# Fitting a minibinder to a helical face of a DUF1292 protein

The site on this DUF1292 domain-containing protein from Clostridium poses a mixed chemical problem. Its helices present aromatic and aliphatic side chains among many charged ones, mostly acidic, so a binder has to cover nonpolar surface without stranding the polar groups nearby. All structures and binding outcomes here come from computation, not experiment.

Target: MNAKEFLDKEKTTYGNLYSELIFVLDDIEDLSEDSTLKERAYYKNIKILKKYNDLLDKLSREVPEKKSFLSFLNKSKENEIIKECEDFKKTYKDSLDKIFVCSKCMCVKCIRECGFNPCLSCNKTGKVNYCDKENTNLIVFKNFIKQQYNNETNENEPLEILCEVEMLDMDKRFRIIKEVLSGEQLVLEYVYNIKDGDLYNSIDDVDLFNEIIDIYESNKI

Starting 66-residue binder: MKLSIEEKLKLFLEHGFPEPYEAEENEDGNILFRTSFFDYEFDGDILYEYDLDGNYLRSKKLRRRR

Predicted complex (target, then binder):
Amino acid sequence: MNAKEFLDKEKTTYGNLYSELIFVLDDIEDLSEDSTLKERAYYKNIKILKKYNDLLDKLSREVPEKKSFLSFLNKSKENEIIKECEDFKKTYKDSLDKIFVCSKCMCVKCIRECGFNPCLSCNKTGKVNYCDKENTNLIVFKNFIKQQYNNETNENEPLEILCEVEMLDMDKRFRIIKEVLSGEQLVLEYVYNIKDGDLYNSIDDVDLFNEIIDIYESNKI
Amino acid sequence: MKLSIEEKLKLFLEHGFPEPYEAEENEDGNILFRTSFFDYEFDGDILYEYDLDGNYLRSKKLRRRR
Repeated sequence: MNAKEFLDKEKTTYGNLYSELIFVLDDIEDLSEDSTLKERAYYKNIKILKKYNDLLDKLSREVPEKKSFLSFLNKSKENEIIKECEDFKKTYKDSLDKIFVCSKCMCVKCIRECGFNPCLSCNKTGKVNYCDKENTNLIVFKNFIKQQYNNETNENEPLEILCEVEMLDMDKRFRIIKEVLSGEQLVLEYVYNIKDGDLYNSIDDVDLFNEIIDIYESNKI
Repeated sequence: MKLSIEEKLKLFLEHGFPEPYEAEENEDGNILFRTSFFDYEFDGDILYEYDLDGNYLRSKKLRRRR
């Protein structure tokens, strides 16, 4: 792989990663008078990712043209470019690995509702009862009661939210909810819609339904 | 008040976007920022991001920092 091909692949990977994160993070900074957002260590890791993107930009301008009279010097320069990138990634491996994990986490996309504390992947604020560091997170709540509008009754009804499970491979969140008036517990898919607020959908997959229950019951303490 | 090209560039860079090698006003009156990663179009309120093949990727509102 020549230096141009290498740099183009690196810019695609890390350029997209950085862009997705800063599009989310700027909204968060506009809300940054909430001091808990400033405690997130991934801001430090984002700065390192920016430095790598700046390096990629710089090195893209240093790639030799194929019309050079000294083709063996061109190959030596190309190898130096690739090595500098690999050395940077080696030096900052922990930061870059954390950012990749963080970019897969729904909390980065919906930071206002992030309740993880601690998050081993990026030191997010919030309470986490379980995290497999790959796909699945669990938050367990205490006394988290919300009024939910019921379109069938045209009345608000109280729901106690017991937990939230996030599964990144499905790009979905799930909640176990207790209807306060009846005492009935439900396992539901959770979606936030800016117009309609909290939305809940049924789970038809019995294996998924049972997995969510198992995650909660095993980790709720 | 209409932001100058210089003020729009300052806002763009303050939000952490890559330094453009070219900044020009297009036919629609929007500022086009070209970088080695993406191309951006800024109408003074919303920033639009395109890949280098011209495909739209994402957009956001840019706000002045205090």

Each trial changes the parent, the best design up to that point. Changes always refer to binder residues.

## Trial 1: F37Q + E49F

Computationally, the binder carrying F37Q + E49F binds far less well than the parent, here the starting design. Binder F37 lies against target K11, G15, N53 and D57, while E49 hydrogen-bonds to target S19 beside F23. The pair gives up a ring and a hydrogen-bond acceptor, and either loss could matter. The variant cannot be placed reliably.

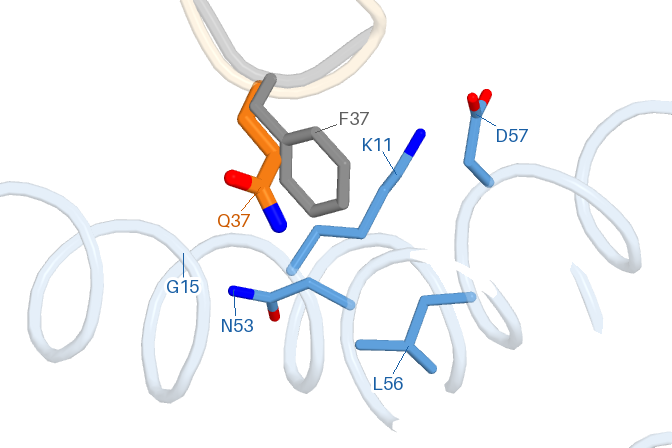
F37Q, overlaid on the parent's pose near target K11, G15, N53, L56 and D57, with the old side chain gray, the new one orange and target residues blue. Only one of the repeated predictions is pictured each time, with dashes for its possible hydrogen bonds; the text counts only contacts that most of the models share.

## Trial 2: F17H

In predicted binding, F17H is an improvement and becomes the parent. Histidine covers target I22 and F23 as phenylalanine did, but the pose shifts and binder H15 gains a hydrogen bond to target D26. The benefit may come from that reseating, allowed by a smaller, more polar ring.

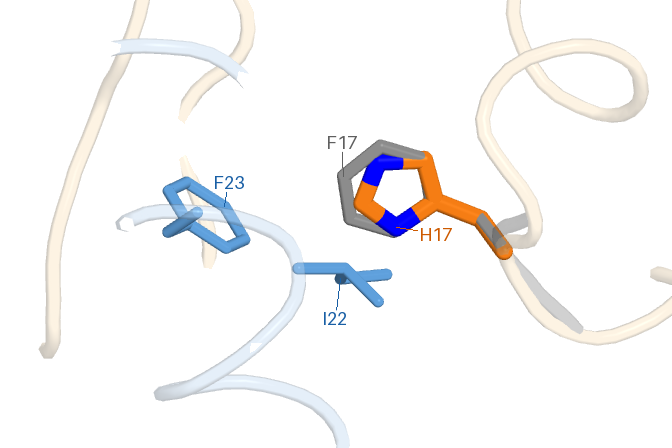
F17H by target I22 and F23, with the old binder overlaid on the new pose.

## Trial 3: F37Y + Y48D

Following F37Y + Y48D, modelled binding is essentially unaltered, and the parent stays. Tyrosine keeps the contacts with target K11, G15 and N53, loses D57, and adds hydrogen bonds to N53, including its backbone. These may only repay the cost of desolvating a hydroxyl. Binder position 48 has no lasting target contact either way.

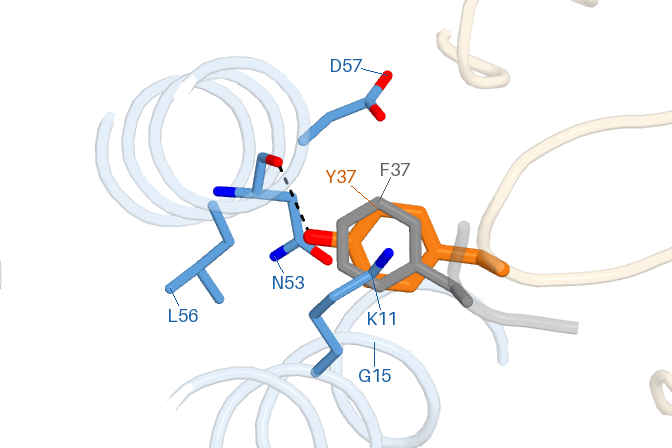
F37Y among target K11, G15, N53, L56 and D57.

## Trial 4: G16L + R58M

The binder carrying G16L + R58M is predicted to bind far more weakly than the parent. Binder L16 retains the backbone hydrogen bond to target Y18 and reaches Y43, in a shifted pose. M58 keeps target F23 but loses arginine's hydrogen bond to S19 and contact with E20. Lost polar pairing could be responsible, as could strain from replacing a loop glycine.

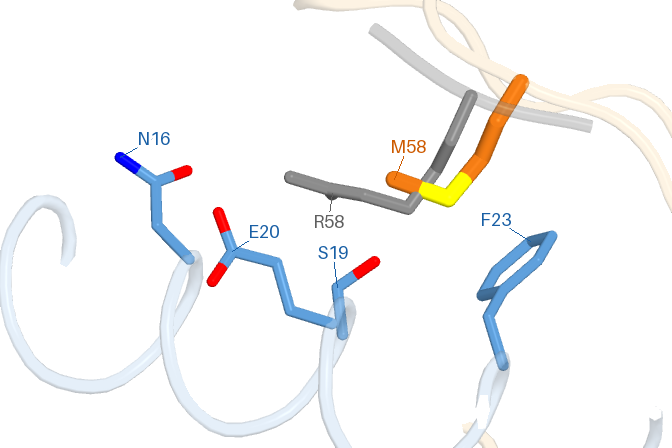
R58M near target N16, S19, E20 and F23.

## Trial 5: P18M + L52H

In computed binding, P18M + L52H is a step forward, and both changes are kept. Binder P18 had no persistent contact, whereas the long, flexible methionine reaches target Y18, N53 and D54. As the pose shifts, binder S36 gains a backbone hydrogen bond to target K11, and F37 meets target L56. Position 52 stays off the interface, making methionine the likelier contributor, though it is not tested alone.

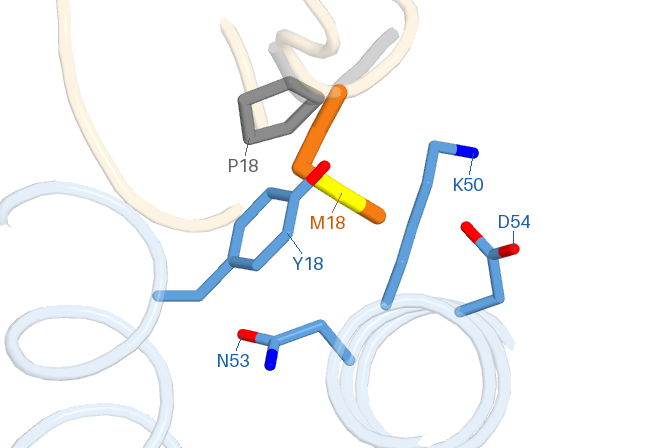
P18M beside target Y18, K50, N53 and D54.

## Trial 6: H15E + M18A

Following H15E + M18A, predicted binding is reduced, and the pair is dropped. Glutamate replaces a hydrogen bond to target D26 with a like charge. Alanine gives up methionine's contacts and only grazes target D57. The pose moves, and binder K60 loses its salt bridge to D26. Repulsion and lost packing both plausibly contribute.

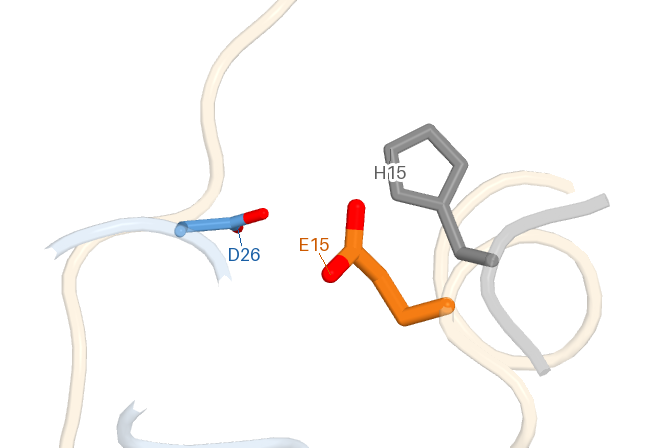
H15E next to target D26.

## Trial 7: H15K + E49F

Computationally, H15K + E49F compares very unfavorably with the parent. Lysine might seem a natural partner for target D26, but it replaces a histidine already bonded there, and F49 cannot make glutamate's hydrogen bond to target S19. No dependable pose emerges. E49F also appeared in trial 1, so lysine cannot be judged from this result.

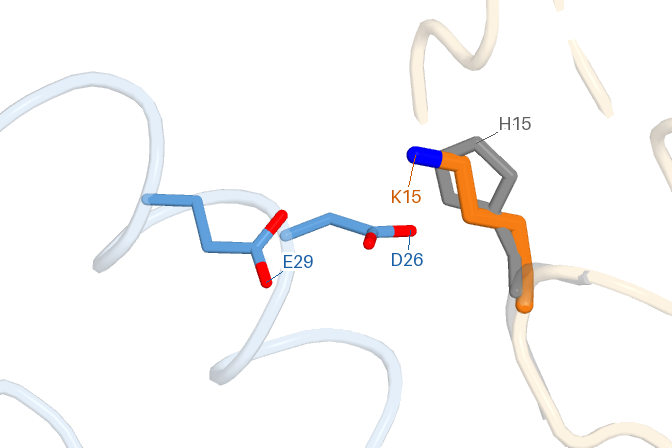
H15K overlaid on the parent's pose, near target D26 and E29.

## Trial 8: G16A + S36D

For predicted binding, G16A + S36D is a long step backward. Binder S36 hydrogen-bonds to target K11 and D57, so aspartate would bring negative charge beside an acid. Alanine may also constrain the loop where binder G16 bonds to target Y18. With the variant's placement uncertain, both explanations remain conjecture.

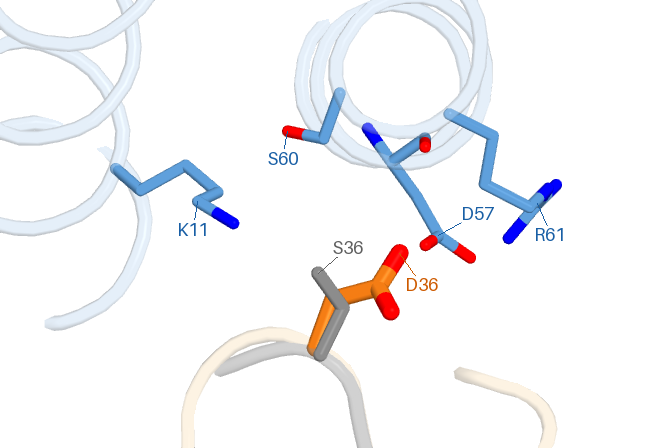
S36D overlaid on the parent's pose, near target K11, D57, S60 and R61.

## Trial 9: F37W + R63S

Following F37W + R63S, modelled binding falls, so the parent stands. Tryptophan hydrogen-bonds to target N53 but loses G15 and L56, and binder S36 loses its backbone bond to target K11. The larger ring may fit poorly here. Serine also gives up binder R63's salt bridge to target D30. A new contact between binder M18 and target K50 apparently does not compensate.

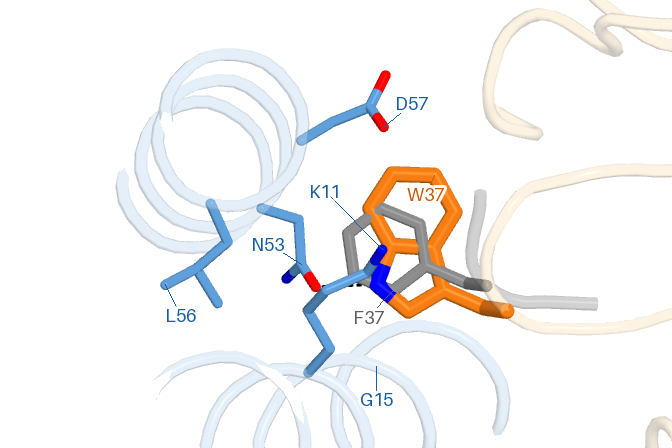
F37W among target K11, G15, N53, L56 and D57.

## Trial 10: F38L + E49D

The binder carrying F38L + E49D is computed to bind much less well than the parent and has no trustworthy pose. Binder F38 covers target G15, N16 and S19, where the missing side chain of glycine should welcome a flat ring. Leucine is branched instead. Aspartate keeps the charge of binder E49 but may fall short of target S19.

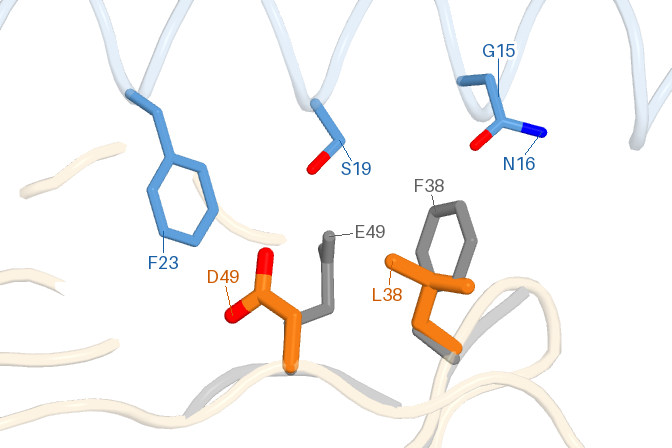
F38L + E49D overlaid on the parent's pose, by target G15, N16, S19 and F23.

## Trial 11: L57Q

In predicted binding, L57Q is neither a gain nor a loss, and it is not kept. Both side chains only brush target N16, so polarity probably matters little at this edge.

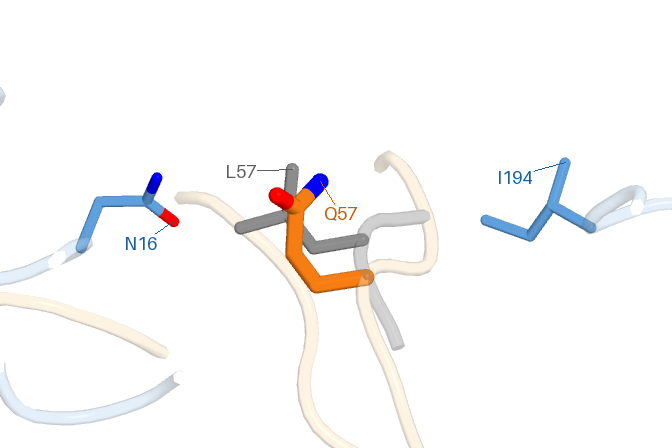
L57Q near target N16 and I194.

## Trial 12: S36Y + K61R

Following S36Y + K61R, predicted binding is enhanced, giving a new parent. Tyrosine keeps the backbone bond to target K11 and trades serine's other hydrogen bonds for packing across K11, L56, D57 and S60. Binder F37 loses target D57, while M18 gains target K50. Position 61 never settles against the target, so the ring's broader coverage is the likelier cause.

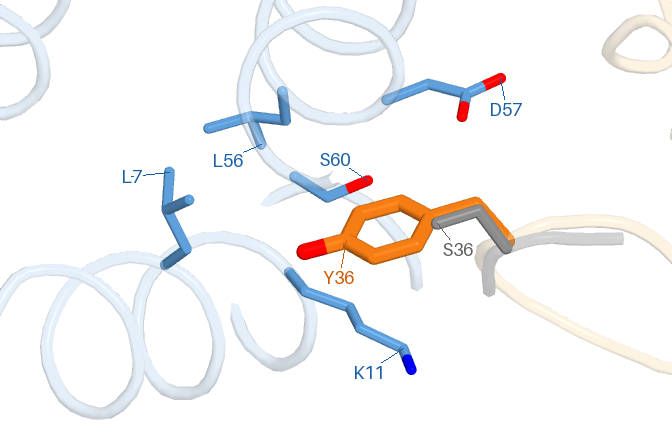
S36Y among target L7, K11, L56, D57 and S60.

## Trial 13: L62R + R63Q

Computationally, the binder carrying L62R + R63Q binds less well than the parent, which is retained. Binder R62 finds no stable partner where leucine skimmed target D26. Q63 touches target D30 without arginine's salt bridge. Binder R65 also loses its salt bridge to D26, and H15 its packing there, so the cost may lie in these indirect losses.

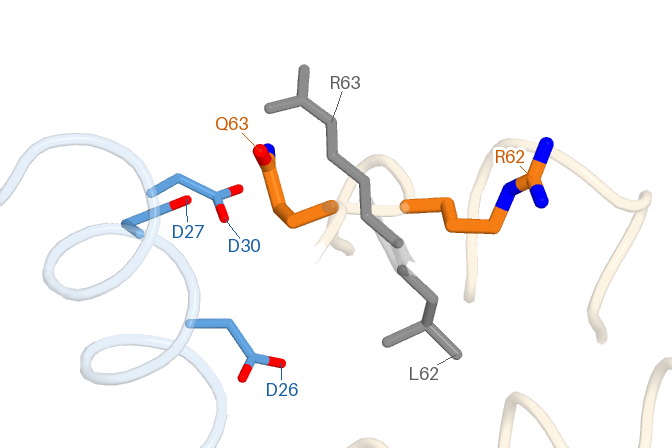
L62R + R63Q near target D26, D27 and D30.

## Trial 14: Y36F + R65M

In modelled binding, Y36F + R65M is a step backward and is discarded. Binder F36 reproduces tyrosine's contacts. Methionine, however, forfeits binder R65's salt bridges to target D26 and E29, and only skirts target E29 and K38. Lost charge pairing is the more apparent explanation, although the hydroxyl may also count.

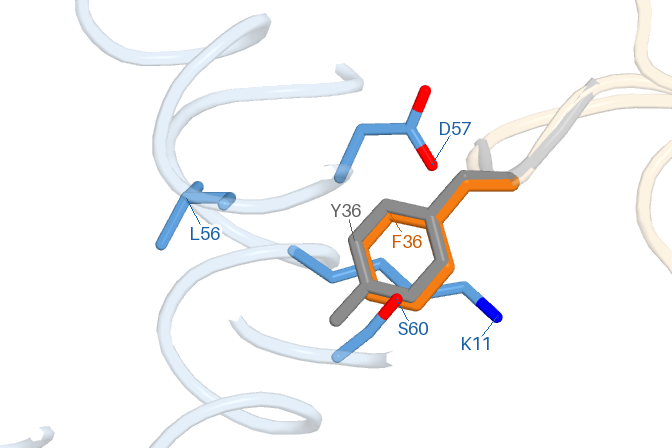
Y36F by target K11, L56, D57 and S60, with the old binder overlaid on the new pose.

## Trial 15: R63Y

Following R63Y, predicted binding is about the same, and the parent stays. Tyrosine rests against target D30 in place of the salt bridge. That bridge therefore seems replaceable, and its loss alone need not explain trials 9 and 13.

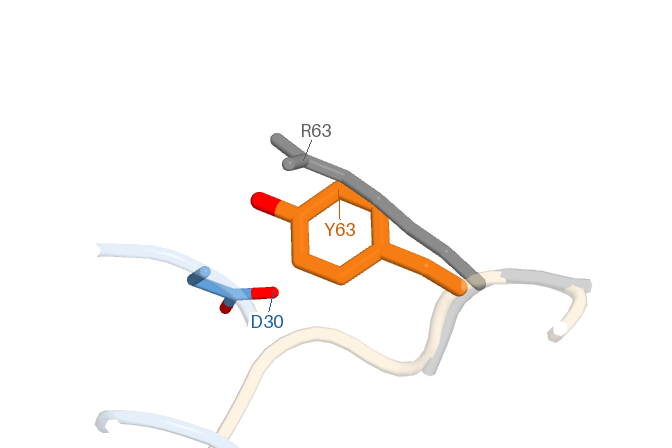
R63Y beside target D30.

## The resulting design

The best design is that of trial 12, carrying F17H + P18M + S36Y + L52H + K61R. It has a confidently modelled interface and is predicted to bind far better than the start.

Final binder: MKLSIEEKLKLFLEHGHMEPYEAEENEDGNILFRTYFFDYEFDGDILYEYDHDGNYLRSKRLRRRR

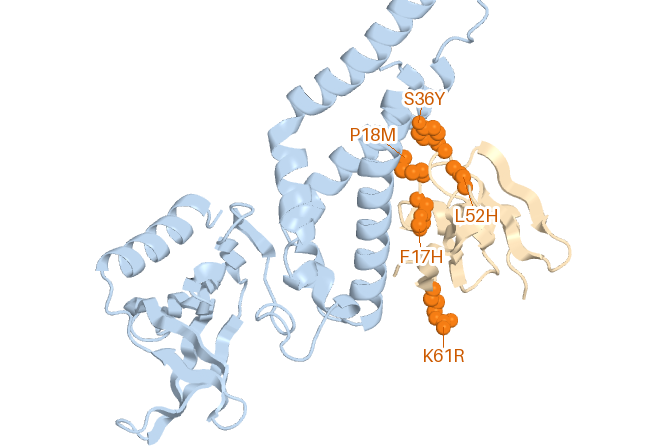
The final complex, with the target pale blue, the binder pale orange and side chains that differ from the start as orange spheres.

## What this target wants

The predictions favor broad packing from the binder's loops: a ring at 36 across target K11, L56, D57 and S60, phenylalanines at 37 and 38 over target G15, and methionine at 18 reaching target Y18 and N53. Tyrosine appears tolerable at binder 37, tryptophan less so. At binder 17, histidine is preferred to phenylalanine against target I22 and F23.

They also favor keeping the polar partners: binder G16 with its backbone bond to target Y18, E49 and R58 at target S19, and H15, K60 and R65 around target D26, with R65 also reaching E29. Binder positions 57 and 63 look more permissive.

The changes to avoid are acids facing target D26 or D57, loss of binder R65's charge, and replacement of binder G16 or E49. These cautions all come from paired changes, so the individual costs remain inferred.